Engineer: The target is YozK, a DNA repair protein homolog from Bacillus subtilis. Its site combines helices, a short strand and several loops, and the binder is an antibody Fv.

Target sequence: MTDYSQFPRENILCVDMKSFYASVSAVAMGLNPLTCYLAVVGNTDRQGSVVLAASPALKKDFGIKTGSRLFEIPEDPRIYIVNPQMKLFIRVSTEITKLFYRFVPEKCVHTYSID

Starting design: VH: QVQLQESGPGLVKPSETLSLTCTVSGFSVSSGSWHWVRQAPGKGLEWLGVINKKGSTTYNTPFTSRLTISVDTSKNQFSLKLSSVTAADTAVYYCAREFYYVIDHWGQGTLVTVSS VL: EIVLTQSPDFQSVTPKEKVTITCRASQSVDVRLHWYQQKPDQSPKLLIKHANQLHSGIPSRFSGSGSGTDFTLTINSLEAEDAATYYCQQHETVPVTFGQGTKLEIK

A model of the two together, with the target as the first chain:
């Protein structure tokens, strides 16, 4: 029996940017990102369009998450559907990545695109 | 591409019924909420009413007794009927799509003149 | 009924200048305030939704701000094709209402 408790455990922080883009949009609108119902959708002219990001409350209360289809979103006046603001998303993502570099070496930071 | 096109007579006599149709392409009429808005010459925009996905209508107060909005899903169209028209009803009439509480597409508009 | 009052009613502006248009609601509309552009003999076109969310395909020189009762549309370096009438519109309550419009002309 090998006891792995004696080895240093690596601490891996995984930041999921999918929900983050919904939070960025919510904050830009002056909404509470934790309690608002918000989905980011690129093409609202097609019912099969994919939800690119969903706020935490939208996931919890309506089951709408990244990868859901636009037609799955119920008609509820509390729900906001917005277009992606990619310049804003890139700026905020860059600033967060810079913040992480102040605490960990660059080689320990990995960034994924949701595209 | 979602497109809306108004059609109907450009001239209507006083006391008659103004009847317009909006043909929707690139999107199912059963999947949105549909508005009528008008604009008298040289004036601002005036909201007339809406029909939602469930067929429920809401009309602006001055029009509740004269206005009917309806949907024909087989033709992918929705319609306006405004009864008992007067010269004050002369305007450009627009149909428009509401999607998730935002009016995001408009028809090109059609001028309706009420004159003897 | 929520009355939307725009200011100014009319503005004559030089290309490349920054333009601001205000919209004041008679009661709070939260962020349910949208901006439309209407060029002569054309239908309205959505610019800004939910006070400050740029609609797809709209140039980034357009921006919006505000919540509650006081809202601003900004055109940051006016282009010649921006000559139009601009309307704010609220959808917090029915009846849906529009501002009286702000006409921009190019000098």
């Amino acid at each position: 029996m090998t006891d792995y408790s004696q080895f240093p455990r690596e601490n891996i922080l995984c930041v999921d940017m999918k929900s983050f883009y919904a939070s960025v949009s919510a904050v830009a609108m002056g909404l509470n990102p934790l309690t608002c119902y918000l989905a980011v959708v690129g093409n609202t002219d097609r019912q099969g369009s994919v939800v690119l990001a969903a706020s935490p409350a939208l996931k919890k209360d309506f089951g709408i998450k990244t990868g859901s289809r636009l037609f799955e979103i119920p008609e509820d006046p509390r729900i906001y559907i917005v277009n992606p603001q990619m310049k804003l998303f890139i700026r905020v993502s860059t600033e967060i990545t810079k913040l992480f570099y102040r605490f960990v070496p660059e080689k320990c930071v990995h960034t994924y695109s949701i595209d | 591409q979602v497109q809306l096109q108004e059609s109907g007579p450009g001239l209507v006599k006083p006391s008659e019924t103004l009847s317009l149709t909006c043909t929707v392409s690139g999107f199912s009429v059963s999947s949105g909420s549909w508005h009528w808005v008008r604009q008298a010459p040289g004036k601002g925009l005036e909201w007339l009413g809406v029909i939602n996905k469930k067929g429920s209508t809401t009309y602006n107060t001055p029009f509740t007794s004269r206005l009917t909005i309806s949907v024909d899903t087989s033709k992918n169209q929705f319609s306006l009927k405004l009864s008992s028209v007067t010269a004050a009803d002369t305007a450009v009439y627009y149909c428009a799509r509401e999607f998730y509480y935002v009016i995001d597409h408009w028809g090109q508009g059609t001028l309706v003149t009420v004159s003897s | 009924e929520i009355v939307l009052t725009q200011s100014p009613d009319f503005q004559s502006v030089t290309p490349k200048e920054k333009v601001t248009i205000t919209c004041r609601a008679s009661q709070s509309v939260d962020v349910r305030l949208h901006w439309y552009q209407q060029k002569p003999d054309q239908s309205p076109k959505l610019l800004i939704k939910h006070a400050n969310q740029l609609h797809s395909g709209i140039p980034s020189r357009f921006s919006g701000s505000g919540s509650g009762t006081d809202f601003t549309l900004t055109i940051n370096s006016l282009e010649a094709e921006d000559a139009a009438t601009y309307y704010c519109q609220q959808h917090e309550t029915v009846p849906v209402t529009f501002g009286q419009g702000t006409k921009l002309e190019i000098k």

Analyst: All structures and outcomes here are computed predictions, not measurements. H: and L: mark the binder's heavy and light chains, target residues have no prefix, and numbering is sequential along each chain.

Engineer: What does H:Arg97Leu + L:Ser56Leu do?

Analyst: H:Arg97 in CDR-H3 forms a salt bridge with Asp45, while L:Ser56 in CDR-L2 grazes Asn83. The mutant ranks lower than the start and has no reliable pose. Losing the charge pair is a plausible cause, though either mutation could contribute.

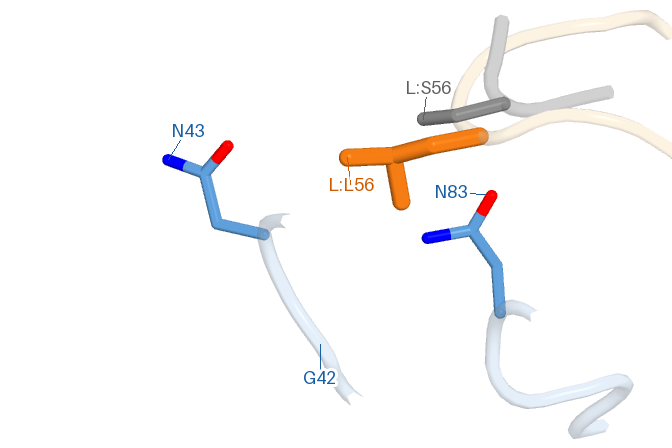
L:Ser56Leu near Gly42, Asn43 and Asn83, with the old side chain gray, the new one orange and target residues blue. Only one of the repeated predictions is pictured each time, with dashes for its possible hydrogen bonds; only those that persist from model to model count as bonds in the text.

Engineer: And L:Gln53Trp?

Analyst: L:Gln53 in CDR-L2 rests against Met29 and Val82. This mutant ranks far higher and becomes the best design so far. Tryptophan keeps those contacts, adds Ser25, Gln85 and Leu88, and hydrogen-bonds to the backbone and side chain of Asn83. Its broad ring probably fills a partly hydrophobic patch that glutamine leaves open.

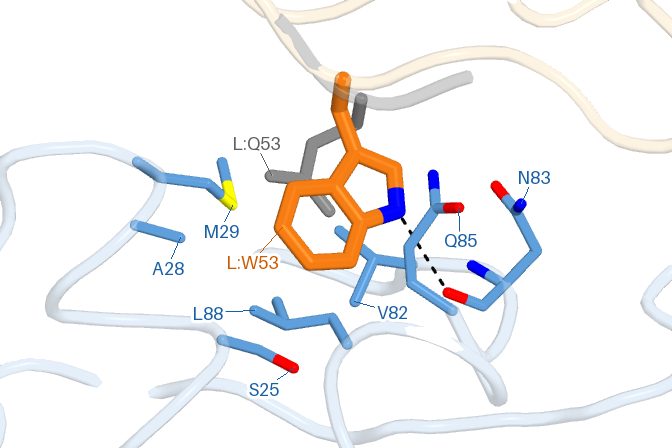
L:Gln53Trp among Ser25, Met29, Val82, Asn83 and Leu88.

Engineer: What about H:Phe99His + H:Tyr100Phe?

Analyst: In CDR-H3, H:Phe99 touches Thr44 and Leu70. H:Tyr100 hydrogen-bonds to the Ile73 backbone and lies against Ile73, Pro74, Glu75 and Ile81. The pair ranks slightly lower than the best design so far. Histidine keeps Leu70 and bonds to Gln47, while phenylalanine keeps only its packing with Ile73 and Ile81. The new bond may partly offset the missing hydroxyl.

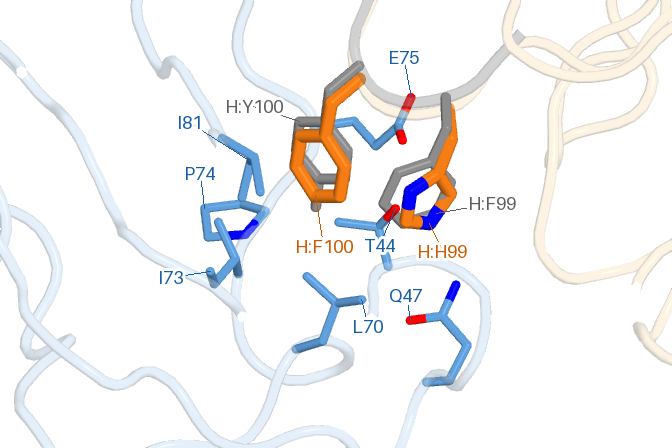
H:Phe99His + H:Tyr100Phe beside Gln47, Leu70, Ile73 and Ile81.

Engineer: How does H:Gly26Lys + H:Ser31Thr fare?

Analyst: In CDR-H1, H:Gly26 skims Asp45 and H:Ser31 touches Gln47. The ranking is essentially unchanged, so neither mutation is kept. Threonine adds a hydrogen bond to Gln47, but lysine forms no salt bridge with Asp45, so its charge probably adds little.

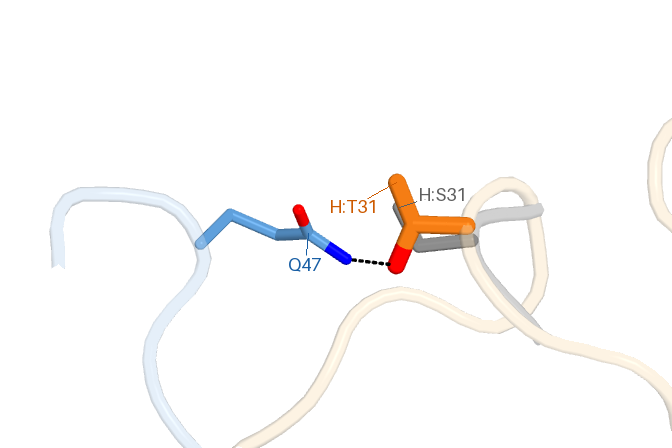
H:Ser31Thr beside Gln47.

Engineer: And H:Tyr100Phe + L:Trp53Gln?

Analyst: H:Tyr100 bonds to the Ile73 backbone, and L:Trp53 covers the patch around Met29 and Val82. This ranks far lower. Phenylalanine loses the bond, and glutamine gives up Ser25, Asn83 and Leu88, though it bonds to Gln85. The earlier mutant containing H:Tyr100Phe slips only slightly, which suggests tryptophan is the larger loss.

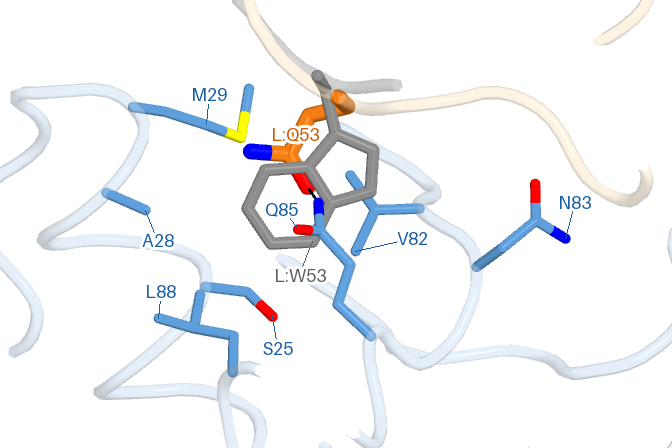
L:Trp53Gln among Ser25, Met29, Val82 and Gln85.

Engineer: What happens with L:Arg32Tyr + L:His50Leu?

Analyst: L:Arg32 in CDR-L1 bonds to the Pro77 backbone, L:His50 in CDR-L2 touches Met29, and both lean on Tyr80. The mutant ranks far lower, and its placement is uncertain. One or both original residues probably help seat the light chain around Tyr80.

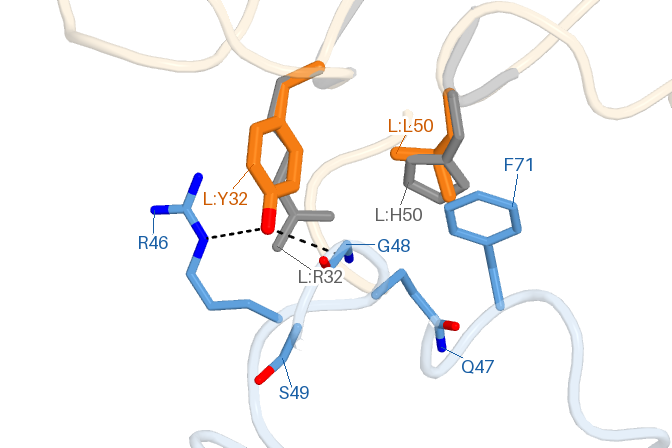
L:Arg32Tyr + L:His50Leu near Arg46, Gln47 and Phe71, with the earlier binder overlaid.

Engineer: And H:Tyr101Asn + L:His55Gln?

Analyst: H:Tyr101 in CDR-H3 rests on Pro77, and L:His55 in CDR-L2 brushes Asn83. Together the mutations rank higher, and both carry forward. Asparagine hydrogen-bonds to the Pro77 backbone, neighboring H:Tyr100 gains Ile79, and glutamine remains peripheral. A short polar side chain may suit this loop, although neither mutation is tested alone.

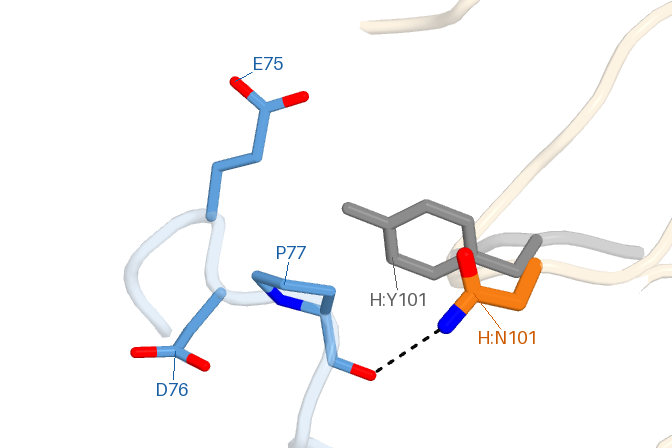
H:Tyr101Asn beside Glu75, Asp76 and Pro77.

Engineer: What about H:Gly32Ala + L:Val31Ile?

Analyst: H:Gly32 in CDR-H1 has no lasting target contact, while L:Val31 in CDR-L1 touches Tyr80. The mutant ranks higher and is now the best design so far. Isoleucine reaches Met29 and Leu31 as well as Tyr80, so its extra carbon likely improves hydrophobic packing. Alanine stays off the target, but could help indirectly.

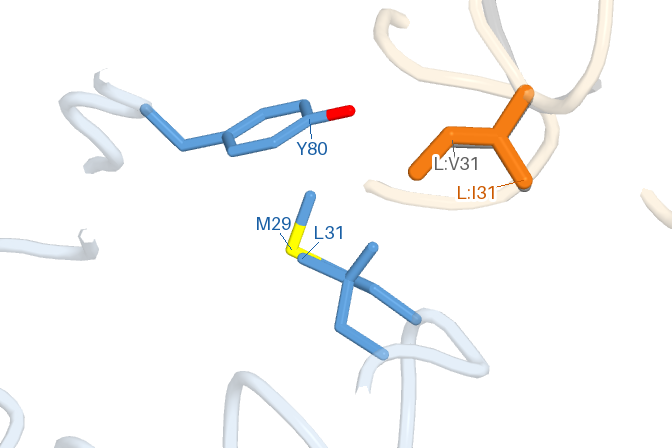
L:Val31Ile beside Met29, Leu31 and Tyr80.

Engineer: How about H:Ser31Gly + L:Trp53Gln?

Analyst: H:Ser31 now only grazes Gln47, whereas L:Trp53 spans its broad patch. The result ranks far lower. Glycine remains marginal, and glutamine retains just Met29 and Val82, again pointing to the lost ring.

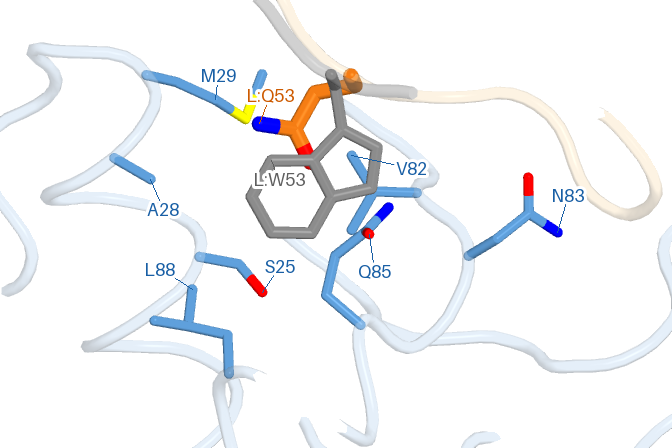
L:Trp53Gln among Ser25, Met29, Val82 and Leu88.

Engineer: And H:Tyr100Phe + L:Ile31Val?

Analyst: H:Tyr100 now bonds to the backbones of both Ile73 and Pro74, and L:Ile31 meets Met29, Leu31 and Tyr80. This combination ranks lower. Phenylalanine preserves the packing without the bonds, and valine hardly reaches its neighbors. Both losses may matter.

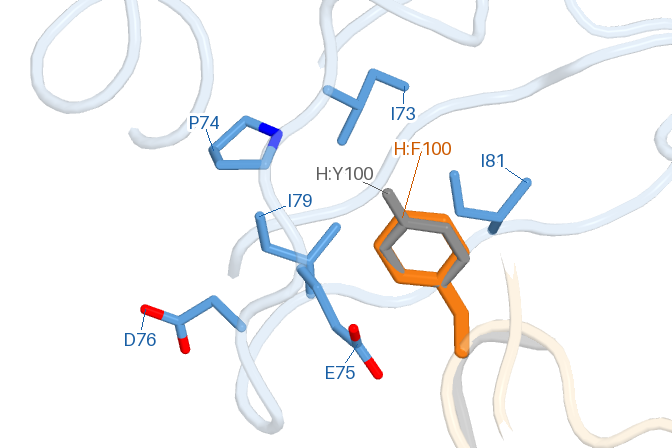
H:Tyr100Phe among Ile73, Pro74, Ile79 and Ile81.

Engineer: What does L:Asn52Ile + L:Leu54Thr do?

Analyst: In CDR-L2, L:Asn52 bonds to the Ala28 backbone, and L:Leu54 uses its own backbone to bond with Asn83 and Gln85. The mutant ranks lower. Threonine keeps those backbone bonds, while isoleucine trades its bond for packing against Ala28 and Met29, probably a poor exchange.

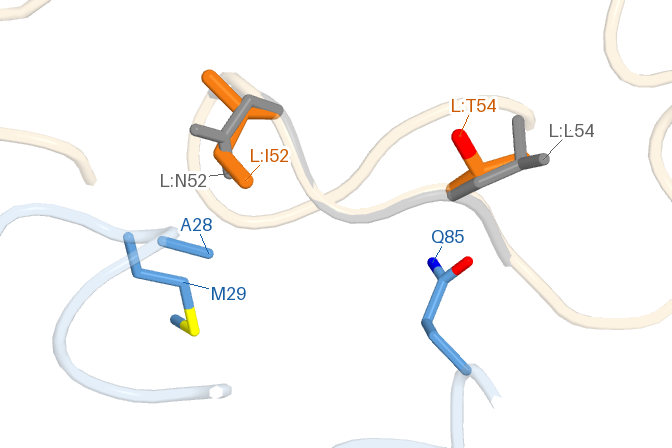
L:Asn52Ile + L:Leu54Thr beside Ala28, Met29 and Gln85.

Engineer: And H:Phe99Glu + H:Asp104His?

Analyst: H:Phe99 lies against Thr44 and Leu70, and H:Asp104, also in CDR-H3, skims Thr44. The pair ranks lower. Histidine stays marginal. Glutamate bonds to Thr44 but sits near Asp45, and H:Tyr100 moves its bonding from Ile73 and Pro74 to Leu70. Repulsion between the acids may be responsible.

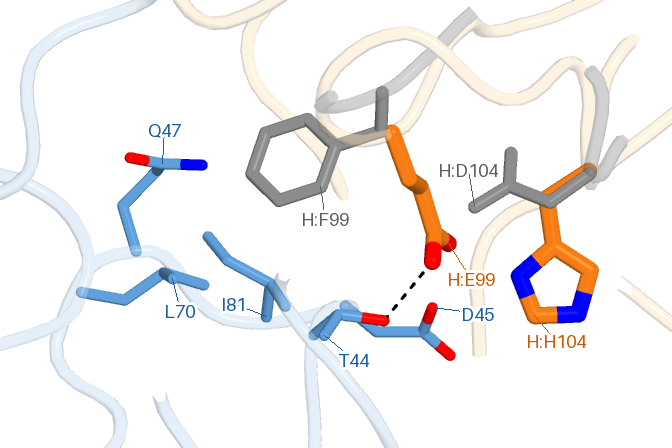
H:Phe99Glu + H:Asp104His near Thr44, Asp45 and Leu70.

Engineer: How does H:Ser33Pro + H:His105Pro fare?

Analyst: H:Ser33 in CDR-H1 brushes Glu75, and H:His105 in CDR-H3 hydrogen-bonds to Asp45. The mutant ranks about level and is not kept. H:Pro33 still brushes Glu75, while H:Pro105 has no lasting contact, suggesting that the histidine's bond is dispensable.

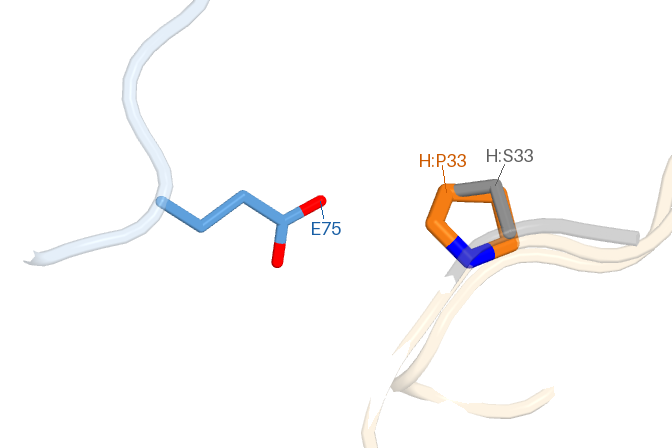
H:Ser33Pro beside Glu75.

Engineer: What about H:Asn101Leu + L:Trp53Tyr?

Analyst: H:Asn101 bonds to the Pro77 backbone, and L:Trp53 stretches from Ser25 to Leu88. This one ranks lower. Leucine touches Pro77 without bonding. Tyrosine covers much of the tryptophan's patch and bonds to Ser25, but misses Leu88. The lost bond, the smaller ring or both could explain it.

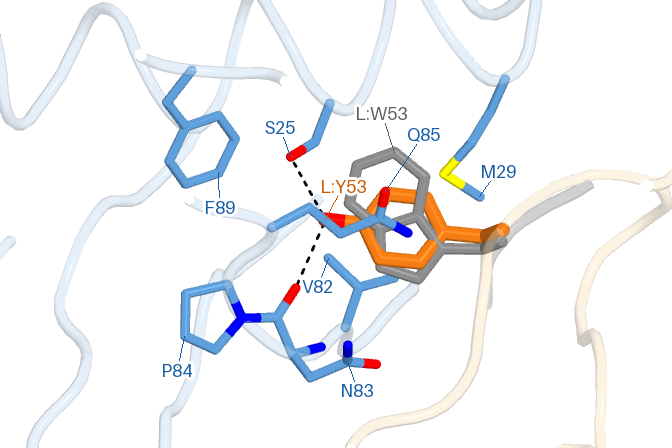
L:Trp53Tyr among Ser25, Met29, Val82 and Asn83.

Engineer: And L:Ser56Leu alone?

Analyst: L:Ser56 now sits against Asn83. With leucine, the design ranks lower. That contact persists, but L:Arg32 loses Tyr80 and H:Phe27 loses Asp45. The local contacts offer no clear explanation, though a bulky hydrophobic group may fit this polar edge poorly.

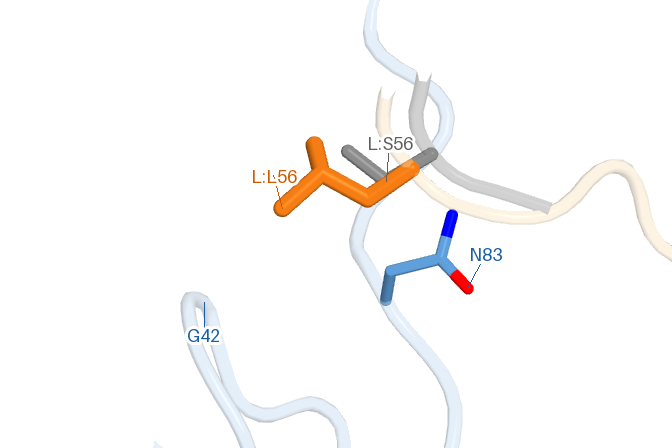
L:Ser56Leu near Gly42 and Asn83.

Engineer: What happens with H:Tyr100Leu + L:Arg32Phe?

Analyst: Both original residues bond to the backbone of one target loop, H:Tyr100 at Ile73 and Pro74, and L:Arg32 at Pro77. The mutant ranks far lower, with no dependable pose. Neither new side chain can make those bonds, which probably removes the hold on that loop.

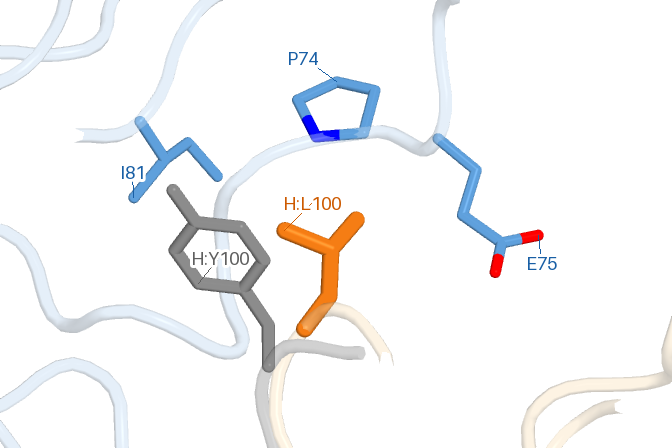
H:Tyr100Leu near Pro74, Glu75 and Ile81, with the earlier binder overlaid.

Engineer: And H:Phe99Gln + H:Asp104Arg?

Analyst: H:Phe99 contacts Thr44 and Leu70, while H:Asp104 just reaches Thr44. The ranking hardly moves, so the best design so far stands. Glutamine bonds to the Thr44 backbone, and arginine forms a salt bridge with Asp45. Lost packing, including that of H:Val2 and H:Phe27 against Asp45, may cancel these gains.

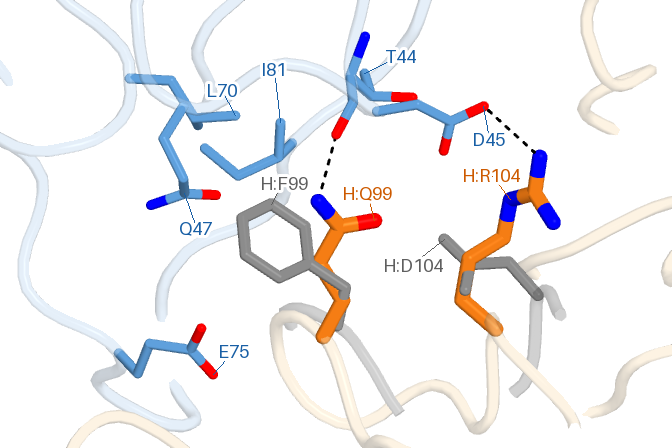
H:Phe99Gln + H:Asp104Arg near Thr44, Asp45 and Leu70.

Engineer: How about L:Lys49Leu + L:Asn52Ile?

Analyst: The framework residue L:Lys49 hydrogen-bonds to Asn83, and L:Asn52 to the Ala28 backbone. Replacing both ranks lower. Leucine only grazes Ile81, Val82 and Asn83, while isoleucine rests on Ala28 and Met29. Hydrophobic contact apparently fails to replace the polar bonds.

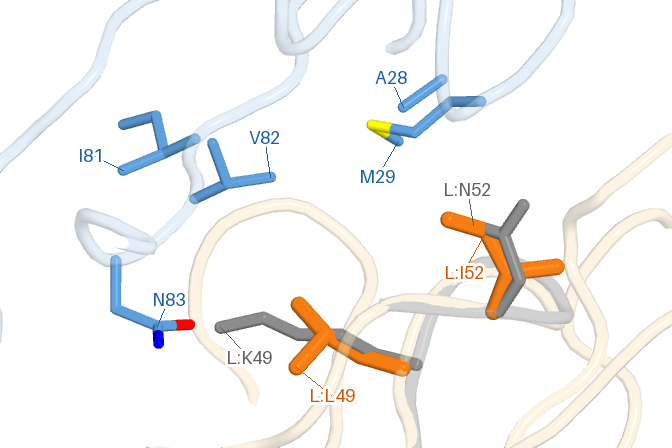
L:Lys49Leu + L:Asn52Ile near Ala28, Met29, Val82 and Asn83.

Engineer: And H:Phe27Ser + H:Phe99Tyr?

Analyst: H:Phe27 in CDR-H1 lies against Asp45 and Gln47, and H:Phe99 against Thr44 and Leu70. The mutant ranks lower. Tyrosine keeps its contacts and adds a bond to Gln47, but serine leaves the target, and H:Tyr100 loses Pro74 and Ile79. Those losses likely outweigh the new bond.

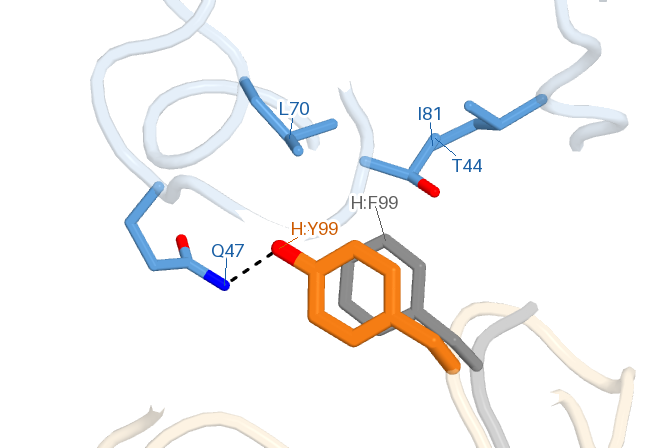
H:Phe99Tyr among Thr44, Gln47, Leu70 and Ile81.

Engineer: Which design is best overall?

Analyst: The one carrying H:Gly32Ala + H:Tyr101Asn + L:Val31Ile + L:Gln53Trp + L:His55Gln. It ranks far higher than the start, and its interface is predicted with confidence.

Final design: VH: QVQLQESGPGLVKPSETLSLTCTVSGFSVSSASWHWVRQAPGKGLEWLGVINKKGSTTYNTPFTSRLTISVDTSKNQFSLKLSSVTAADTAVYYCAREFYNVIDHWGQGTLVTVSS VL: EIVLTQSPDFQSVTPKEKVTITCRASQSVDIRLHWYQQKPDQSPKLLIKHANWLQSGIPSRFSGSGSGTDFTLTINSLEAEDAATYYCQQHETVPVTFGQGTKLEIK

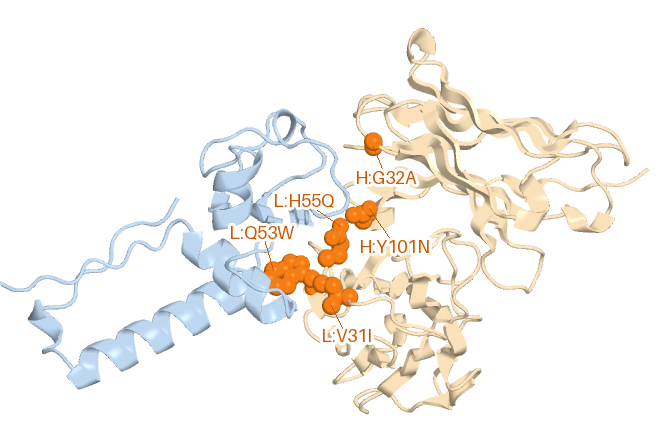
The final complex, with the target pale blue, the binder pale orange and the mutated side chains as orange spheres.

Engineer: What does this target want from a binder?

Analyst: The predictions most clearly favor a large aromatic side chain, L:Trp53, on the patch formed by Ser25, Met29, Val82, Gln85 and Leu88. On the less direct evidence of paired mutations, they also favor hydrophobic L:Ile31 against Met29, Leu31 and Tyr80, with L:His50 nearby.

Elsewhere they favor side chains that hydrogen-bond to the target's backbone: H:Tyr100 at Ile73 and Pro74, H:Asn101 and L:Arg32 at Pro77, and L:Asn52 at Ala28. H:Arg97 and H:Phe27 by Asp45, and L:Lys49 and a small L:Ser56 by Asn83, also appear worth keeping.

They disfavor shrinking the tryptophan, replacing those polar residues with hydrophobic ones, and putting an acid in place of H:Phe99 beside Asp45. An added hydrogen bond or salt bridge near Asp45 and Gln47 brings no gain in predicted binding in these mutants, each of which also gives up contacts elsewhere.